Interviewer: The target is a Micromonosporaceae protein of the polyketide cyclase / dehydrase and lipid transport family.

Its sequence, possibly a single domain, is: MAKTGSFTYDLRAGCTVADAVALLSDFSRHTELHPFIVKVTEVSPVDGAVRSFVINDRFPLGPFHFTTTYTADVMAINRIGPPDAPHELVTEVVTVARQRPGTTLRNWTKIYPLSDGGCRIDVRITLTAPSILYGYAFKQARAAHHALAERLATVLDNTSGGTPDGVPPDGSSGPQ

The starting minibinder, 64 residues long, is: SEAEKLVEKIKKAAKKLIKKAVKKFEEEEEESEESEEERRRKIRRLVKDVLSFLVFINRYSIHN

Predicted structure:
Amino acid sequence: MAKTGSFTYDLRAGCTVADAVALLSDFSRHTELHPFIVKVTEVSPVDGAVRSFVINDRFPLGPFHFTTTYTADVMAINRIGPPDAPHELVTEVVTVARQRPGTTLRNWTKIYPLSDGGCRIDVRITLTAPSILYGYAFKQARAAHHALAERLATVLDNTSGGTPDGVPPDGSSGPQ
Amino acid sequence: SEAEKLVEKIKKAAKKLIKKAVKKFEEEEEESEESEEERRRKIRRLVKDVLSFLVFINRYSIHN
Repeated sequence: MAKTGSFTYDLRAGCTVADAVALLSDFSRHTELHPFIVKVTEVSPVDGAVRSFVINDRFPLGPFHFTTTYTADVMAINRIGPPDAPHELVTEVVTVARQRPGTTLRNWTKIYPLSDGGCRIDVRITLTAPSILYGYAFKQARAAHHALAERLATVLDNTSGGTPDGVPPDGSSGPQ
Repeated sequence: SEAEKLVEKIKKAAKKLIKKAVKKFEEEEEESEESEEERRRKIRRLVKDVLSFLVFINRYSIHN
């Protein structure tokens, strides 16, 4: 008995579409996004995935640690739109992360190039979890991913060397 | 620290969810002919699964 639900979030980043795809499709680079990761192992792709990863987490429990493992699969990297209008092409990265018991997070990320050389990233998350855990799972996953959006933008900016999105967050709208 | 606050939040959630899951498991197993050792093994797995789930679900939460 499982329940499924979805939520969305978005962010802007100063990196190119290619830089965003490279980060999002390579879970070994997610150590800056995931505080518990101790090891990421890329494995042979499963079930038609493009890339597959096994992630080992470590969580402190007083004088000992709890370790656990989840998997993440990059299912697709798609370019969408007319090839003769590259400023209109959307790149989609689809991933699935799986954890016991019966819990999955499917991520549909669409990455839009912006005229300033950066990108806009729109994310849909579909969560499936056992019904007894679902209410907690959905509320916490939504909150955690909304918090991730700001961190992801920062990591992407640092990955690109910060220069394109390094336009200062000058809140003075040229203003005056 | 924010990490310590997240850890305590996860521990609190674990107590509640493990209690609920074990209670449901025991209600479903009252008519079972399983050995006591097999039953204890299943409960230990359930506890590990809830903890794994909680770490997974909260893995992004540190910075806010």

What is the site like?

Designer: Strands, helices and loops form a largely hydrophobic surface, rich in aromatic rings. The binder meets it with two helices and a tail loop. All the structures and outcomes here are model predictions, untested by experiment.

Interviewer: What happens with Ile57 to Val in the binder's second helix, plus Ile62 to Met in its tail?

Designer: That mutant ranks lower. Val57 keeps the target's Ala137 and Gln140 and adds Tyr136, which the binder's Phe53 loses. Met62 reaches target Phe36 as well as Pro35. The smaller valine may fill its space less well, but either swap could be responsible.

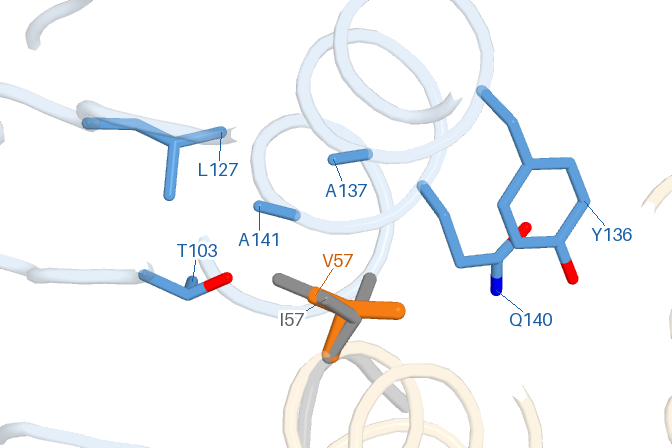
Ile57 to Val, old side chain gray and new orange, with target residues in blue, including Tyr136, Ala137 and Gln140. Each close-up shows one of several predicted models, with close polar atoms joined by dashes; some don't hold up in repeat predictions, and the text doesn't count them.

Interviewer: And Arg45 to Gln in the second helix, with His63 to Asn in the tail?

Designer: The ranking is about level, so the start remains our baseline. Gln45 removes a positive charge near the target's Arg100, while Asn63 only grazes target Arg151, where histidine rested. A gain may offset a loss, or neither may matter much.

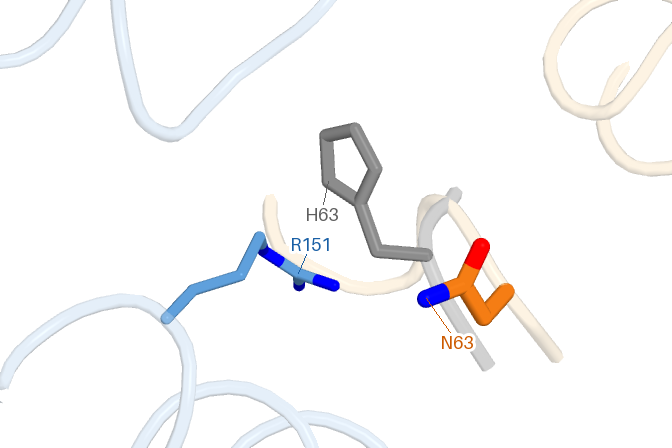
His63 to Asn beside the target's Arg151.

Interviewer: How about Val7 to Lys and Lys20 to Leu, both in the first helix?

Designer: Again there is no real change, and neither is kept. Lys7 holds the target's Phe59 but loses Pro60, and Leu20 gives up target Ile132. Those lost contacts seem dispensable.

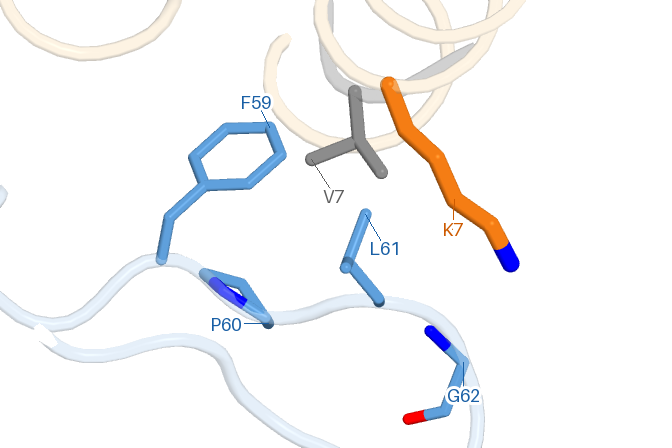
Val7 to Lys near target Phe59, Pro60 and Leu61.

Interviewer: What about Leu51 to Met and Phe53 to Arg, in the second helix?

Designer: It ranks far lower, and the binder can't be placed reliably. In the baseline, Leu51 touches target Phe66, and Phe53 nestles among target Thr103, Leu133, Tyr136 and Ala137. Burying arginine's charge there is the likelier problem, since methionine resembles leucine.

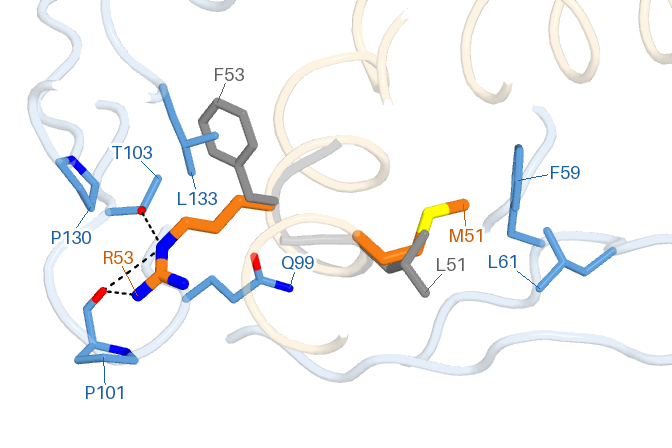
Phe53 to Arg and Leu51 to Met, with target Phe59, Leu61, Thr103 and Leu133.

Interviewer: And Val7 to Ala, with Val55 to Ile in the second helix?

Designer: This one ranks higher and becomes the baseline. Ala7 keeps the target's Phe59 and releases Pro60. Ile55 retains target Phe36, Phe59 and Thr68, trading Asp57 for Phe66. An extra carbon plausibly suits that aromatic cluster, though the swaps aren't separated. The target's Phe36 also changes partners, from the binder's Leu6 and Ile10 to its Arg59 and Ile62.

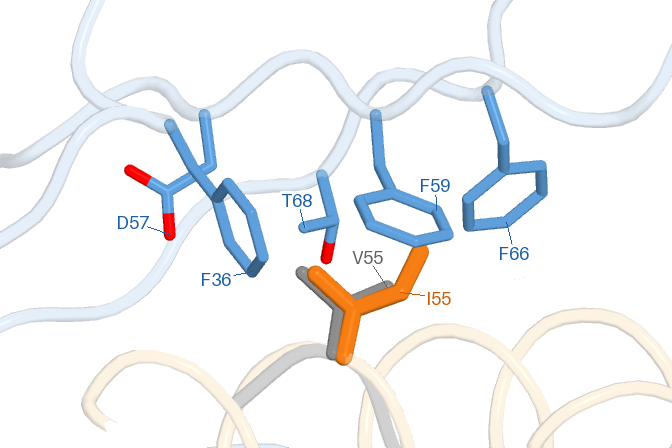
Val55 to Ile among target Phe36, Phe59, Phe66 and Thr68.

Interviewer: What do Ala3 to Gly and Leu17 to Tyr do in the first helix?

Designer: They send the ranking much lower. Gly3 loses a faint contact with target Phe59, while Tyr17 meets target Leu133 and Tyr136 just as leucine does. The binder's Phe53 and Ile55 lose target Tyr136 and Phe36, respectively. Glycine may destabilize the helix, or tyrosine's bulk may shift it.

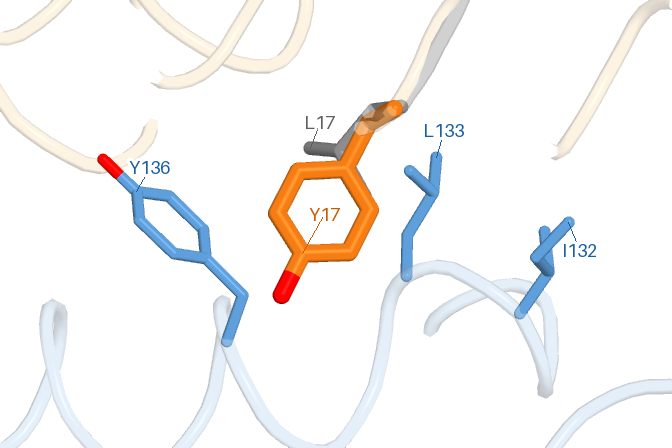
Leu17 to Tyr beside target Ile132, Leu133 and Tyr136.

Interviewer: Take Ile10 to Met in the first helix and Ser52 to Gln in the second.

Designer: That ranks far lower. Met10 preserves the contact with target Phe59. Gln52 lies against target Phe66, Thr68 and Gln99, but serine's hydrogen bond to Thr68 is gone, and the binder's Asp49 no longer rests against target Arg100. I suspect position 52 has little room.

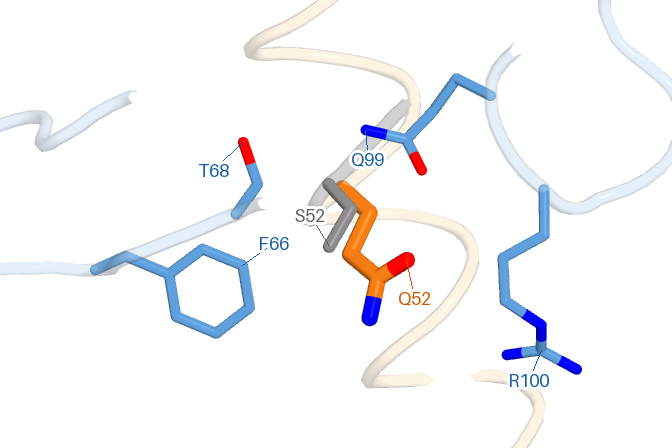
Ser52 to Gln with target Phe66, Thr68, Gln99 and Arg100.

Interviewer: And Arg45 to Lys with Phe53 to Tyr?

Designer: Far lower, with no dependable arrangement of the complex. Lysine keeps the positive charge that sits near target Arg100, so suspicion falls on Tyr53. Its hydroxyl may lack room or a partner in the pocket by target Leu133 and Ala137.

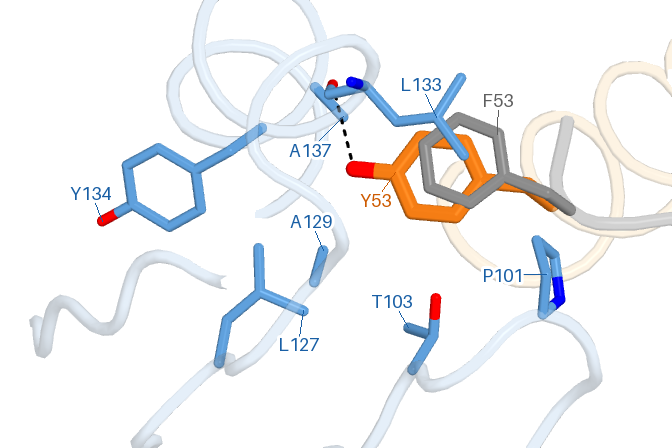
Phe53 to Tyr among target Pro101, Thr103, Leu133 and Ala137.

Interviewer: How does Asp49 to Ala with Leu51 to Glu fare, both in the second helix?

Designer: It falls far below the baseline, and its placement is uncertain. Alanine can't make aspartate's salt bridge to target Arg100, and glutamate puts a charge where leucine meets target Phe66. Either could be costly.

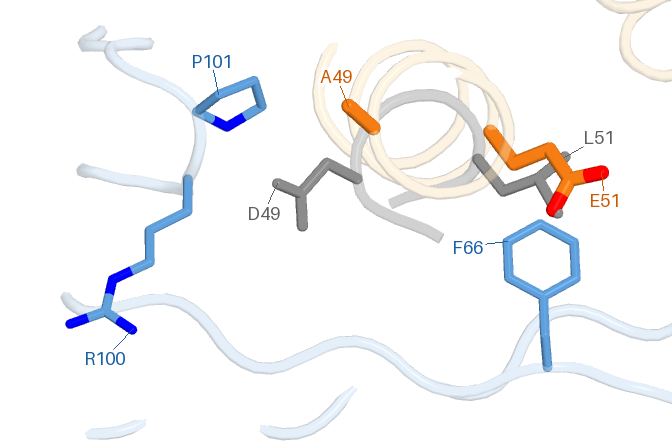
Asp49 to Ala and Leu51 to Glu, with target Phe66, Arg100 and Pro101.

Interviewer: What about Phe53 to Met with Ile55 to Val?

Designer: The mutant ranks lower. Met53 stays in the pocket, exchanging target Tyr136 for Pro101, and the binder's Asn58 loses its hydrogen bond to that tyrosine. Val55 keeps target Phe36 and Phe59 but drops Phe66 and Thr68, perhaps leaving the aromatic cluster underfilled.

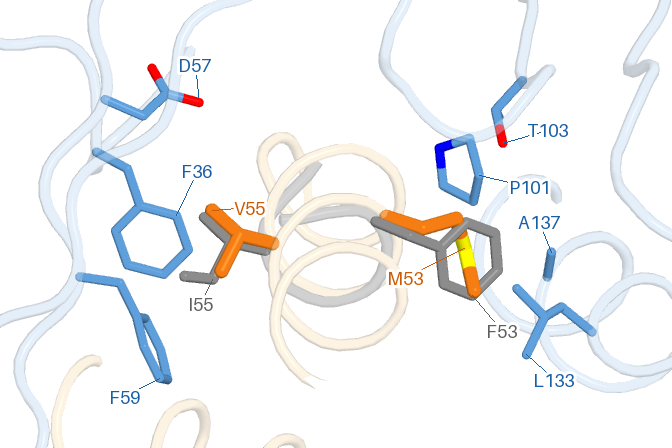
Phe53 to Met and Ile55 to Val, with target Phe36, Phe59, Pro101 and Leu133.

Interviewer: And Phe53 to Met with Ala3 to Leu?

Designer: That pair ranks higher and is the new baseline. Where alanine only brushes target Phe59, Leu3 lies against both it and Pro60. Met53 makes the same contacts as in the previous mutant, and the binder's Arg59 gains a hydrogen bond to target Tyr70. The accompanying swaps probably explain the opposite outcomes. Methionine is evidently tolerated, but its own benefit is unproven.

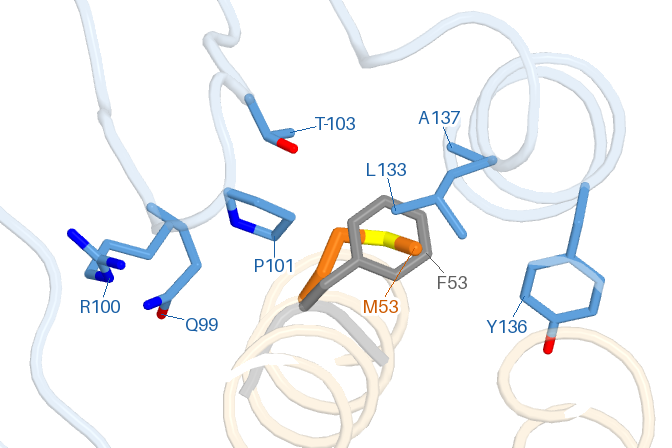
Phe53 to Met among target Pro101, Thr103, Leu133 and Ala137.

Interviewer: What comes of Leu3 to Glu and Ile55 to Leu?

Designer: A much lower ranking. Glu3 leaves the target's Phe59 and Pro60 and merely skims Pro35 and Phe36. Leu55 keeps target Phe59 and adds Thr68, but loses Phe36 and Phe66. A charge at one position and different branching at the other may both loosen the hydrophobic fit.

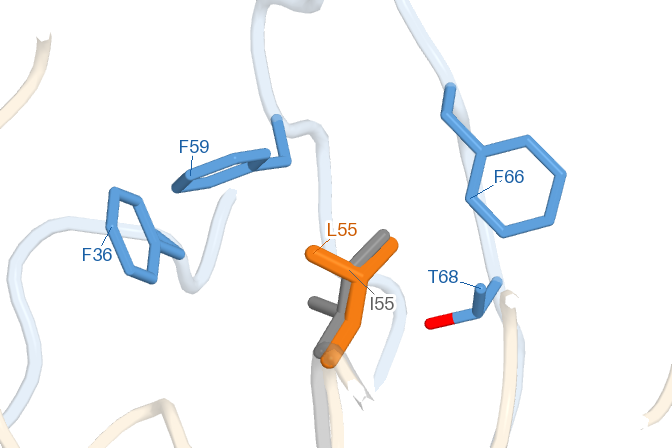
Ile55 to Leu with target Phe36, Phe59, Phe66 and Thr68.

Interviewer: How about Arg45 to Thr, with Tyr60 to Trp in the tail?

Designer: This also ranks far lower. Thr45 removes the like charge beside target Arg100, along with most of that contact. Trp60 keeps target His34, Ala144, His145 and Leu148, but loses Leu33 and the backbone hydrogen bond to Arg151. The binder's Leu3 and Leu6 also leave target Phe59, so the larger ring may be displacing the binder.

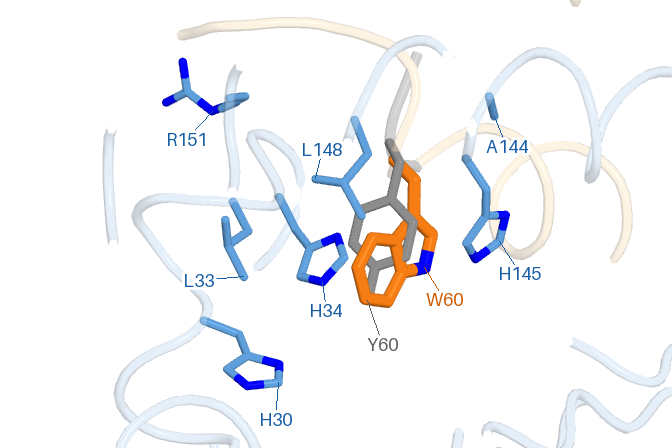
Tyr60 to Trp among target Leu33, His34, His145 and Arg151.

Interviewer: And Lys16 to Phe in the first helix, with Leu51 to Lys?

Designer: It roughly ties, so the baseline stays. Neither residue at 16 has a lasting target contact. Lys51 keeps target Phe66 and adds Leu61, probably using its long hydrocarbon stem while the charge stays in water.

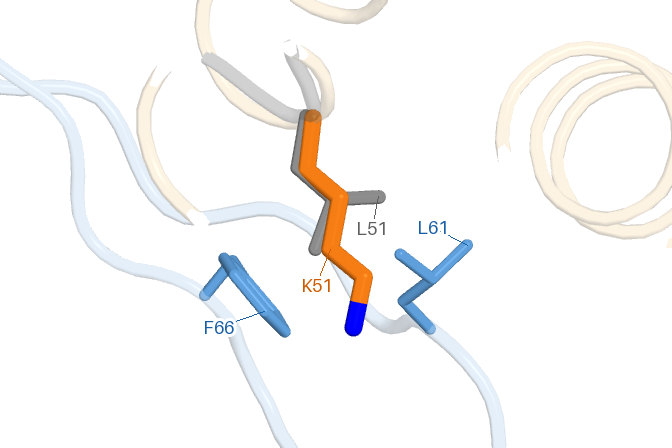
Leu51 to Lys beside target Leu61 and Phe66.

Interviewer: What about Ala7 to Gln and Tyr60 to Phe?

Designer: The ranking hardly moves, and the swaps aren't adopted. Gln7 still touches target Phe59 and adds a hydrogen bond to the backbone of target Pro60. Phe60 reproduces tyrosine's contacts, including the backbone bond to target Arg151, suggesting that the ring matters more than the hydroxyl.

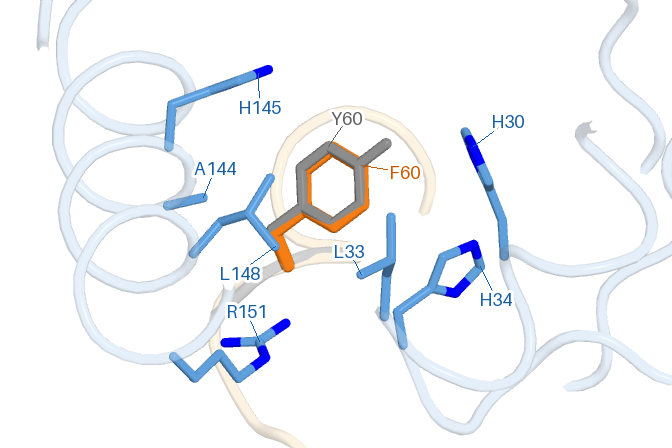
Tyr60 to Phe with target Leu33, His34, Leu148 and Arg151.

Interviewer: And Ser52 to Tyr with Tyr60 to Leu?

Designer: That lands far lower, without a trustworthy model of the complex. Tyrosine may crowd target Thr68 and Gln99, where serine fits, and leucine lacks the flat ring that lies by target His34 and His145. The two effects can't be separated.

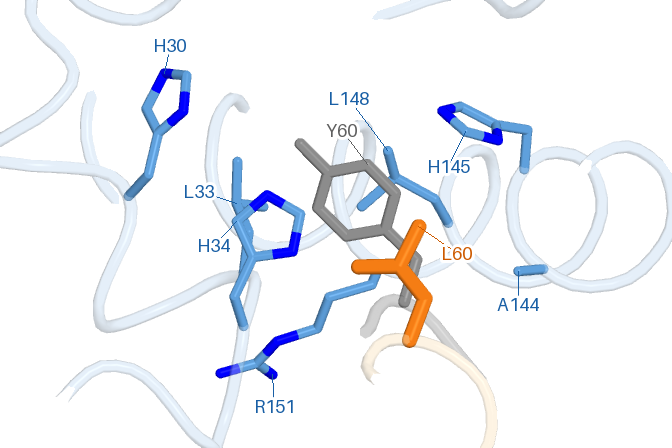
Tyr60 to Leu among target His34, Ala144, His145 and Leu148.

Interviewer: How do Asp49 to Asn and Ile57 to Gln fare?

Designer: Together they rank far lower, and the binder's position is unresolved. Asparagine lacks the charge for the salt bridge with target Arg100. Glutamine brings a polar group to where isoleucine meets target Ala137, Gln140 and Ala141. Both are plausible causes.

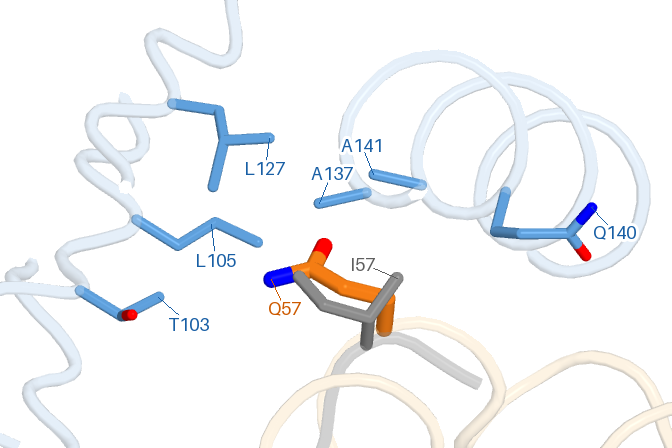
Ile57 to Gln near target Ala137, Gln140 and Ala141.

Interviewer: Which design is best overall?

Designer: The one carrying Ala3 to Leu, Val7 to Ala, Phe53 to Met and Val55 to Ile. It ranks far higher than the start, and its interface is predicted with confidence.

Its sequence is: SELEKLAEKIKKAAKKLIKKAVKKFEEEEEESEESEEERRRKIRRLVKDVLSMLIFINRYSIHN

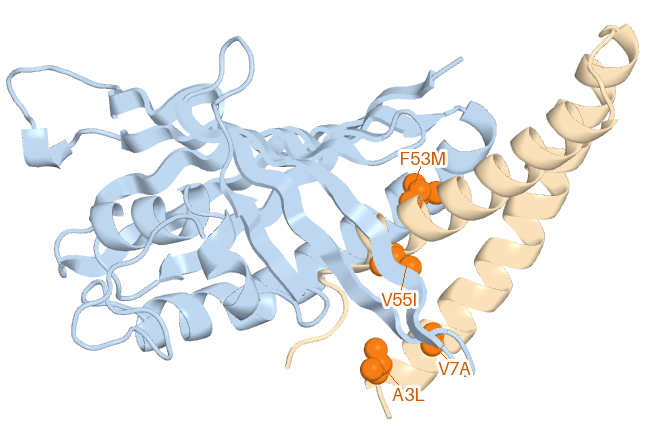
The final complex, target pale blue and binder pale orange, with side chains that differ from the start as orange spheres.

Interviewer: So what does this target want from a binder?

Designer: The predictions favor closely fitted hydrophobic side chains along the second helix, supported by the first helix and tail. Since every swap comes paired, each preference is an inference. Leu3 and Ile55 suit the patch around target Phe59. Methionine or phenylalanine at 53 suits the pocket by target Leu133, with isoleucine at 57 nearby. Position 60 favors tyrosine or phenylalanine against target His34 and His145. Phe56 sits against the target's strands, though no mutant probes it.

Among polar residues, the predictions favor a small serine at 52 and aspartate at 49, paired with target Arg100. Binder positions 7, 16 and 20 look permissive, and 51 accepts lysine. They disfavor designs with arginine or tyrosine at 53, bulk at 52, a neutral 49, valine or glutamine at 57, or leucine or tryptophan at 60. Glycine or glutamate at 3, tyrosine at 17, glutamate at 51 and leucine at 55 also appear only in mutants that rank far lower.